Engineer: The target is a cyclic nucleotide-binding domain-containing protein from Myxococcota.

Target sequence: MISTVERVLFLKGVDFFTEIPSELLVSVARLAVEERFDTGAVVLREGDEGDCLYLVVEGRVAVVFEGREVAHLGPKECIGEMSLLDAEPRSATVVASDPTLCLRVDREPFHDLLAEHPELARGLISVLSRRLRTMLRDQRQTLV

Starting minibinder sequence: DEALEVLEALFEFDEVMDSDESEEAKREVKEELDELVRAMLARRRARGSDEAEEAERRFREALRRLRDRLREQLERLRQ

Computed backbone of the complex, before any changes:
Amino acid sequence: MISTVERVLFLKGVDFFTEIPSELLVSVARLAVEERFDTGAVVLREGDEGDCLYLVVEGRVAVVFEGREVAHLGPKECIGEMSLLDAEPRSATVVASDPTLCLRVDREPFHDLLAEHPELARGLISVLSRRLRTMLRDQRQTLV
Amino acid sequence: DEALEVLEALFEFDEVMDSDESEEAKREVKEELDELVRAMLARRRARGSDEAEEAERRFREALRRLRDRLREQLERLRQ
Repeated sequence: MISTVERVLFLKGVDFFTEIPSELLVSVARLAVEERFDTGAVVLREGDEGDCLYLVVEGRVAVVFEGREVAHLGPKECIGEMSLLDAEPRSATVVASDPTLCLRVDREPFHDLLAEHPELARGLISVLSRRLRTMLRDQRQTLV
Repeated sequence: DEALEVLEALFEFDEVMDSDESEEAKREVKEELDELVRAMLARRRARGSDEAEEAERRFREALRRLRDRLREQLERLRQ
């Protein structure tokens, strides 16, 4: 079992949470739930409601789109993090390719934290803004 | 508790870094944090009592290294 302190240390190393103050990560760590997936288990199904994200602690998952594996994710990587923000249906299916341990963060408790701590929202906006700039830079490089 | 001490030192480090940026200090702390996370995950993989004892020892050493790095950086920035 992963202690709250160990969860915070782990979260500090995850890109999605890089702009979040460490004391607020304690709150995120407390609301997280450990979830285990056997090899072959479906973590997310395309078309389902986006009501949580998963952080891979151990193991590996495959992202499947239109019957093909399009990506593999391992420790410190997020699955479905946009669901914390917009609740869009899952855009792809994710399957455990190894025995996998995740931390699940549910959307509704996370939104309660956002309501109490506006600085958490500012941190997330900063991360998303950086991701958008990186995407736009890559597109310009491709066009040039 | 050593893990709690490290977490408290990280809180203090974050406050200082937010007011005065030092990219080198942030990079050095991140390197030690990444090592600590690896040791933490290795502890979970350990099989058998001997392997678990060695993994616990290595995890505790990684905790101490990060603690010492944080203290070093905080002292440098206060000068």

Analyst: All structures and binding effects discussed here are inferred by computation, not measured.

Engineer: The first step is V37F in the binder's second helix, where valine rests against target F10. What happens?

Analyst: Predicted binding is essentially unchanged, so the starting design remains the baseline. The phenylalanine keeps target F10 and reaches P75 and K76, while binder D14 adds target P21 and binder L41 adds target E58 and P75. There seems to be room for a ring, but the extra contacts bring no evident benefit.

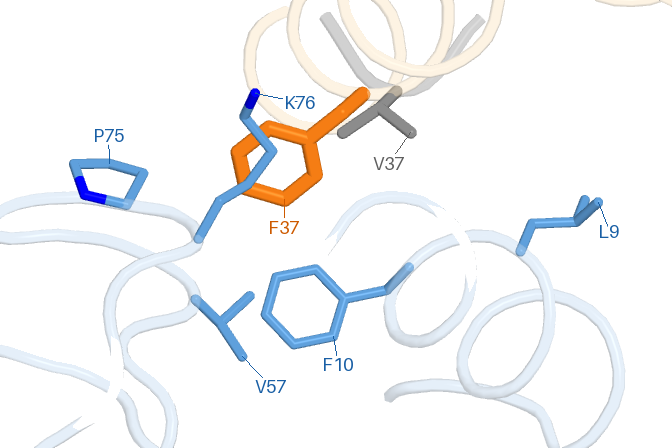
V37F is shown with the old side chain in gray, the new one in orange, and target residues including F10, P75 and K76 in blue. Throughout, dashed lines are the polar contacts of just the one model drawn; the text goes by what most predictions agree on, which may be fewer bonds.

Engineer: What about L7F in the first helix? That leucine lies against target V5 and V8.

Analyst: It is predicted to destabilize the complex severely, and no reliable binding arrangement emerges. A rigid aromatic ring may fit poorly where leucine meets those valines.

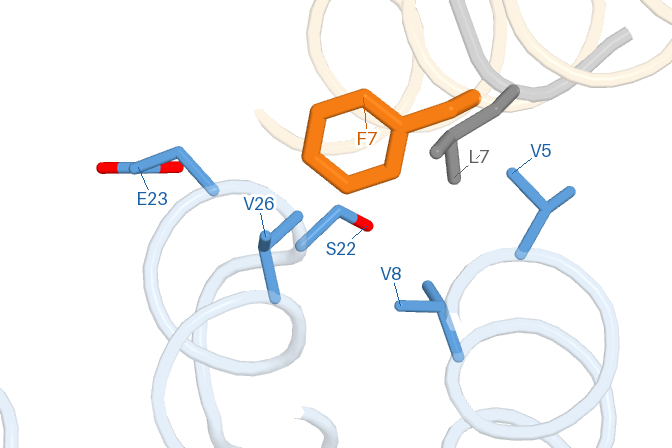
L7F is shown with target V5, V8, S22, E23 and V26.

Engineer: Next come A3Y and L33M together. Binder A3 in the first helix grazes target V5, and L33 in the second contacts target L9 and K12.

Analyst: The pair scores below the baseline, with a placement too uncertain to read contacts from. Tyrosine might crowd the interface, or methionine might pack less snugly than leucine, but their effects cannot be separated.

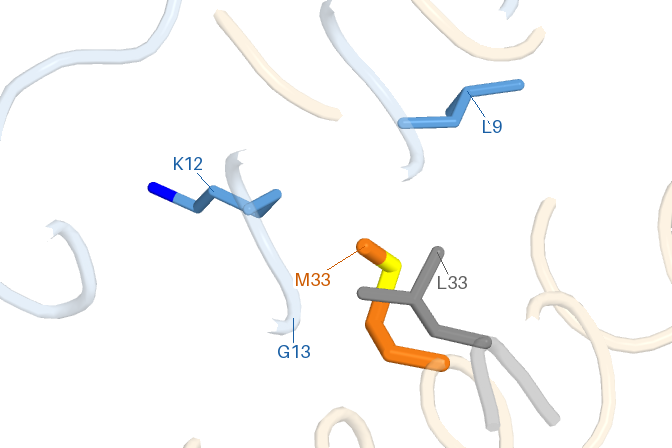
L33M is shown with target L9, K12 and G13.

Engineer: Binder D14, in the first helix, forms a salt bridge with target K12 and a hydrogen bond to S22. How does D14L fare?

Analyst: It is computed to be unfavorable. The binder has no dependable position, but leucine's side chain can make neither polar interaction, which probably explains the loss.

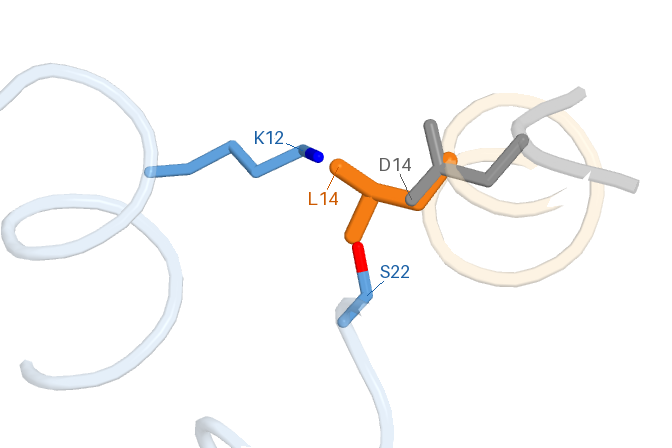
D14L is overlaid on the earlier design's pose beside target K12 and S22.

Engineer: And D14E with R44K? The aspartate has those same partners, while R44 in the second helix touches target I2, pairs with E58 and sits near the positive R36.

Analyst: Together they are predicted to impair binding, and the new contacts are unresolved. Both charges are preserved, so side-chain length or shape may matter at one or both positions.

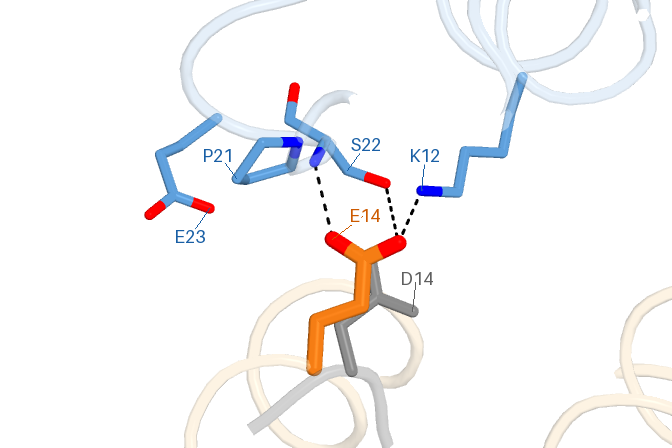
D14E is shown with target K12, P21, S22 and E23.

Engineer: What does D14W do in place of the aspartate that holds target K12 and S22?

Analyst: It scores far below the baseline and yields no convincing complex. Tryptophan removes the negative charge and adds considerable bulk, both plausibly costly at this polar site.

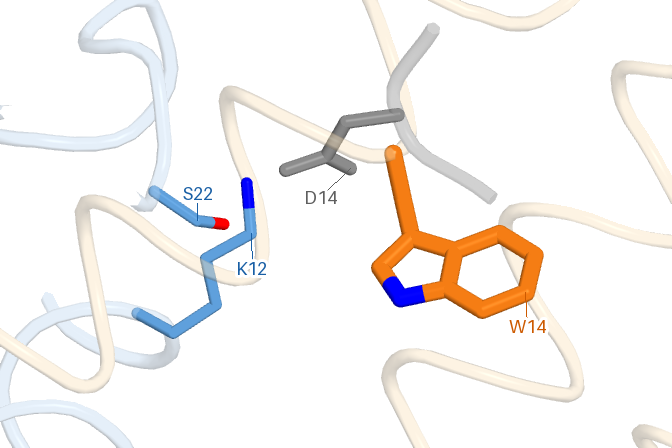
D14W is placed on the earlier design's pose with target K12 and S22.

Engineer: How about A3F, where the alanine only brushes target V5?

Analyst: That replacement is computed to be strongly unfavorable. Without a trustworthy arrangement, contacts cannot explain it, though a ring may be awkward at this edge of the interface.

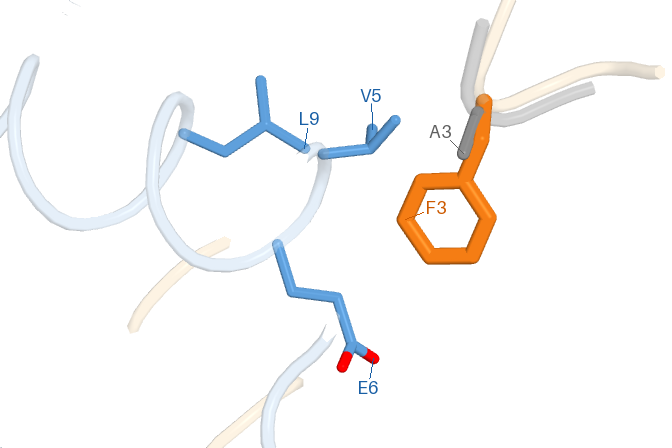
A3F is shown with target V5, E6 and L9.

Engineer: The next step combines L4E and F11M in the first helix. L4 has marginal contact with target V5, and F11 lies against target S22 and E23.

Analyst: This is predicted to stabilize the complex and becomes the baseline. Binder E4 and M11 keep much the same partners, and binder M40 gains target F10. Glutamate may suit a largely exposed position, or flexible methionine may settle better against a polar patch; neither can be credited alone.

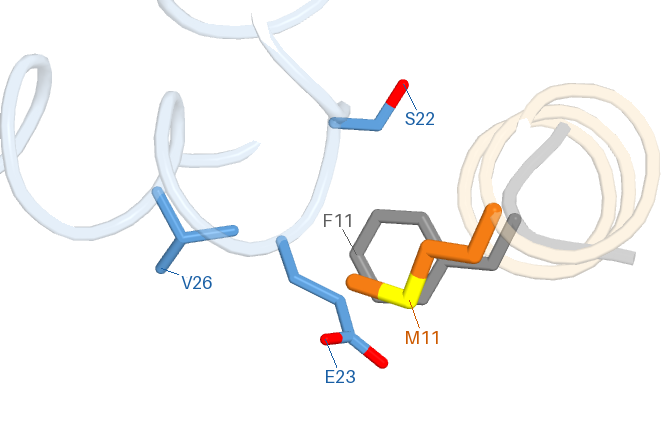
F11M is shown with target S22, E23 and V26.

Engineer: On that baseline, what does R44K do by itself? The arginine packs against target I2 and E58 and forms a salt bridge with E58, close to target R36.

Analyst: It is predicted to impair binding, and the binder's placement becomes uncertain. Lysine may lack the reach and broad hydrogen-bonding end that suit arginine here. It could therefore have contributed to the earlier loss alongside D14E.

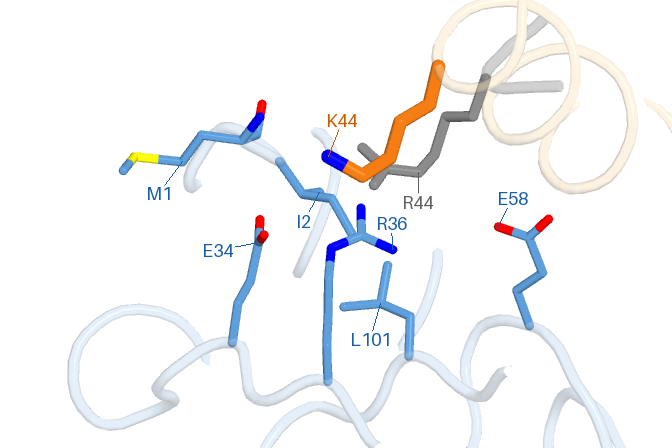
R44K is shown among target residues including I2, R36 and E58.

Engineer: What about D1S, in the loop at the binder's start, where aspartate has no persistent target contact?

Analyst: It scores about level with the baseline and is not kept. Serine finds no lasting partner either, as expected for a position outside the interface.

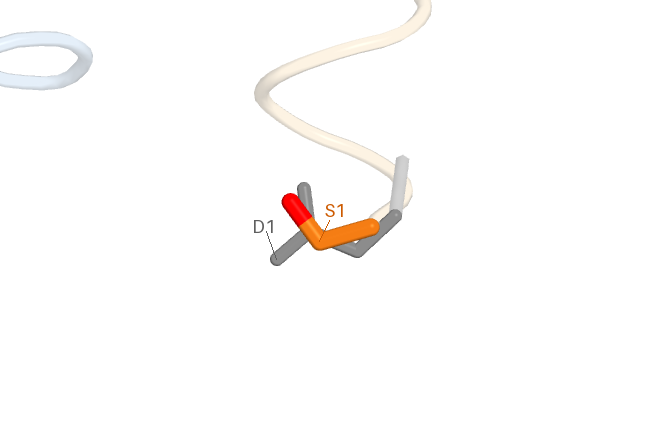
D1S is shown with no target residue near enough to draw.

Engineer: Now A3F returns, with E4 and M11 in the binder. The alanine still just grazes target V5.

Analyst: It scores below this baseline too. Here the ring does pack against target V5, E6 and L9, but binder M40 loses target F10. The added bulk may disturb neighboring packing by more than its own contacts repay.

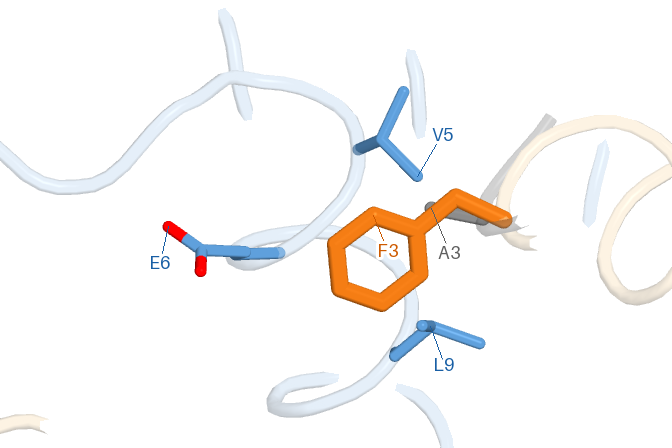
A3F appears beside target V5, E6 and L9.

Engineer: And D14W on this baseline? The aspartate pairs with target K12 and hydrogen-bonds to both the side chain and backbone of S22.

Analyst: Again it is predicted to destabilize the complex greatly, leaving no credible arrangement. The replacements at binder positions 4 and 11 apparently do not compensate for losing that polar network.

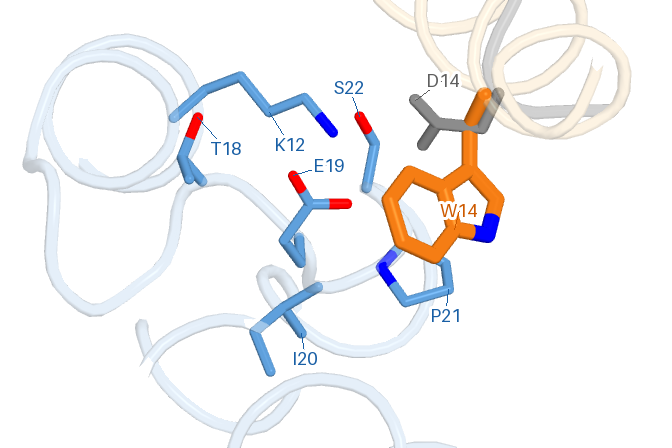
D14W is overlaid on the earlier design's pose near target K12, T18, P21 and S22.

Engineer: D14V puts a smaller side chain at that same contact with target K12 and S22. How does it compare?

Analyst: It also scores far below the baseline, with no reliable contacts to inspect. Since valine is compact, bulk alone is an unlikely explanation at this position. The missing carboxylate is what valine, leucine and tryptophan share.

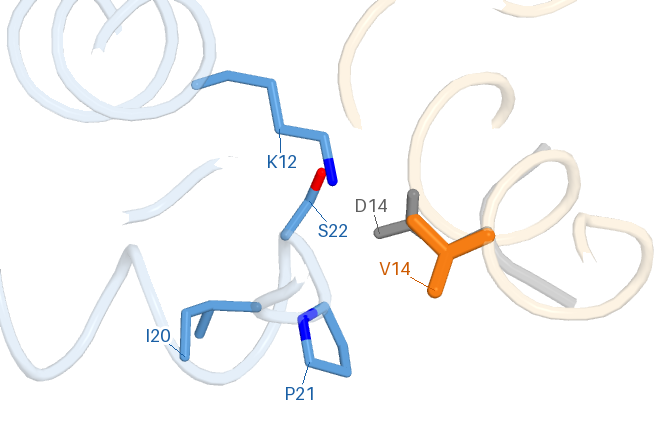
D14V is placed on the earlier design's pose with target K12, I20, P21 and S22.

Engineer: What happens with R38D in the second helix? The arginine has no consistent partner on the target.

Analyst: It is predicted to improve binding and is carried forward. D38 forms a salt bridge with target K76, which binder D34 gives up. Binder M40 gains target L9 and binder L41 gains target K76, while binder R44 loses target I2. The bridge has only moved, so the benefit may come from turning a positive charge negative near that lysine.

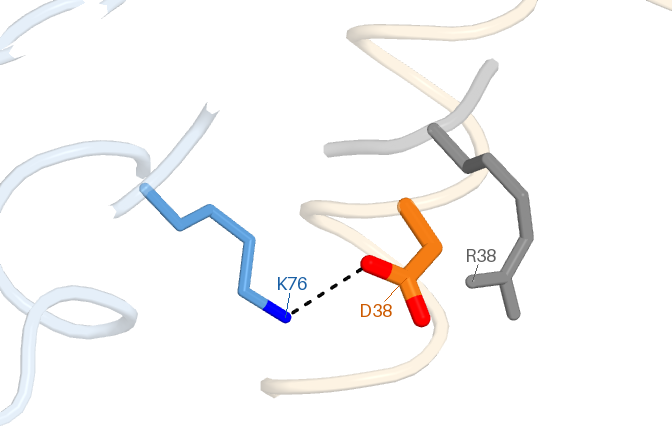
R38D is shown with target K76.

Engineer: Next is D14Y with K30H. D14 keeps its bonds to target K12 and S22 and touches P21, while K30 in the second helix skims target K12, G13 and T18.

Analyst: The combination is computed to be highly unfavorable, and its binding geometry is unclear. The other replacements of D14 make tyrosine the likelier cause, but histidine's share is unknown.

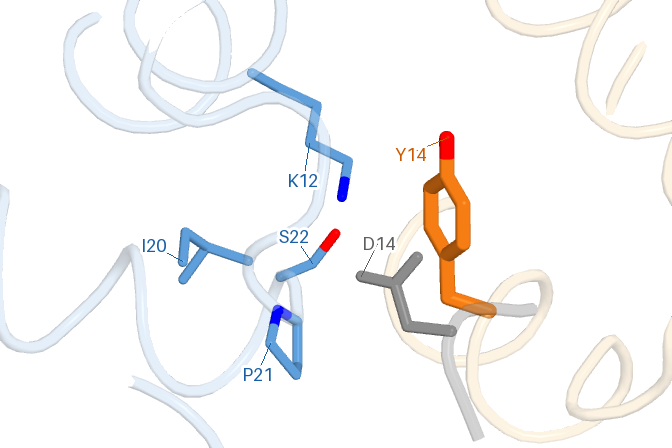
D14Y is shown with target K12, I20, P21 and S22.

Engineer: How about M11L with D34R? M11 rests on target S22, and D34 in the second helix now has only glancing contact with target G13 and K76.

Analyst: The pair is predicted to destabilize the complex. Binder L11 contacts target S22 and E23, binder R34 scarcely reaches target K76, and binder R44 regains target I2. Packing does not explain the decline. Positive charge near K76 might, although the leucine could also contribute.

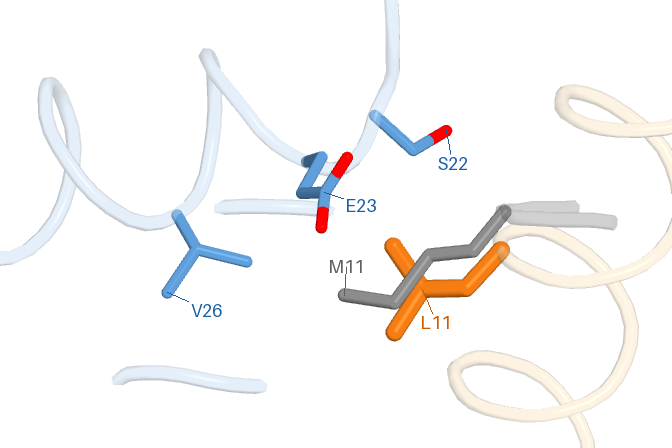
M11L is shown with target S22, E23 and V26.

Engineer: Binder M40 in the second helix lies against target E6, L9 and F10. What does M40W do?

Analyst: It scores far above the baseline and takes its place. Tryptophan keeps those partners, extends to target I2 and V57, and hydrogen-bonds to target E6. Its broad ring probably covers this hydrophobic patch more fully, with the ring NH suiting the glutamate at the rim.

The first helix's contacts also shift. Binder V6 gains target V5 and L9, and binder L10 gains target V8, while binder L7 leaves target V5 and V8 and binder M11 leaves target S22.

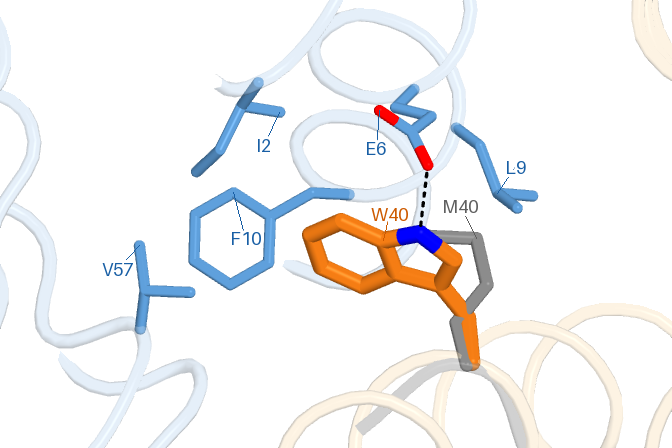
M40W is shown with target I2, E6, L9, F10 and V57.

Engineer: With W40 in place, what about V37E and R44L? V37 contacts target L9, G13 and K76, and R44 touches target I2 and pairs with E58 near R36.

Analyst: They are predicted to impair binding sharply, and no well-defined complex results. Glutamate may put charge into a partly hydrophobic contact, and leucine cannot keep the salt bridge to target E58. Either or both could be responsible.

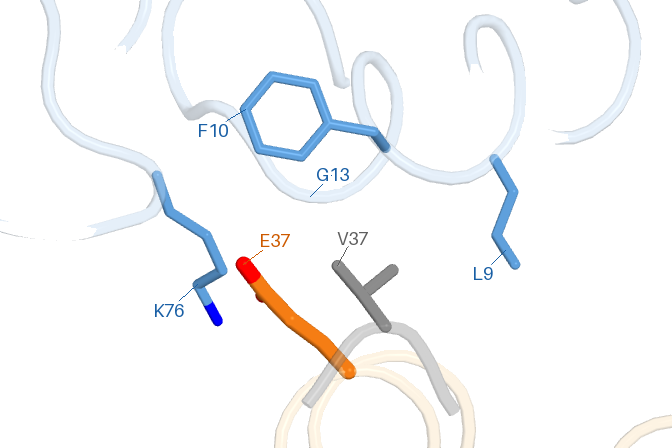
V37E is overlaid on the earlier design's pose with target L9, F10, G13 and K76.

Engineer: And V37I alone, at that same contact with target L9, G13 and K76?

Analyst: It is computed to be roughly neutral, so valine stays. Isoleucine meets target L9, K12 and K76, while binder F13 loses its contact with target K12. Together with V37F, this suggests that the position tolerates larger hydrophobic residues without rewarding them.

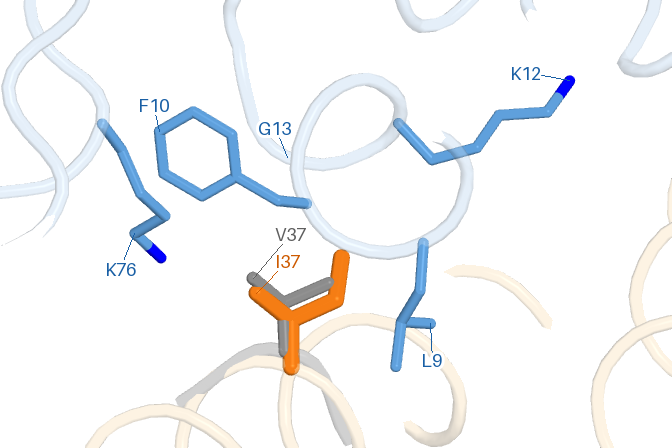
V37I is shown with target L9, F10, K12, G13 and K76.

Engineer: Which design comes out best overall?

Analyst: The one carrying L4E, F11M, R38D and M40W, which is predicted to bind far better than the start and has a confidently modelled interface.

Its sequence: DEAEEVLEALMEFDEVMDSDESEEAKREVKEELDELVDAWLARRRARGSDEAEEAERRFREALRRLRDRLREQLERLRQ

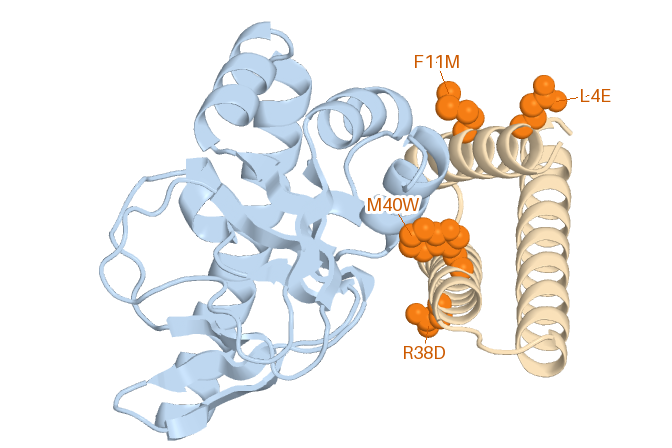
The whole final complex is shown with the target in pale blue, the binder in pale orange, and side chains that differ from the start as orange spheres.

Engineer: So what does this target want from a binder?

Analyst: The predictions favor a hydrophobic center built around tryptophan at binder position 40, covering target I2, L9, F10 and V57 and hydrogen-bonding to E6. Aliphatic residues at binder positions 6, 10, 36, 37 and 41 extend the packing across target V5, V8, L9, F10 and V57, while binder F13 and L33 lie against target K12.

Around that center, they favor matched charges: aspartate at binder position 14 for target K12 and S22, aspartate at 38 for target K76, and arginine rather than lysine at 44 for target E58.

They disfavor hydrophobic replacements of binder D14 and aromatic rings at positions 3 and 7. Positive charge at 34 and negative charge at 37 also look risky, though that evidence comes only from paired replacements.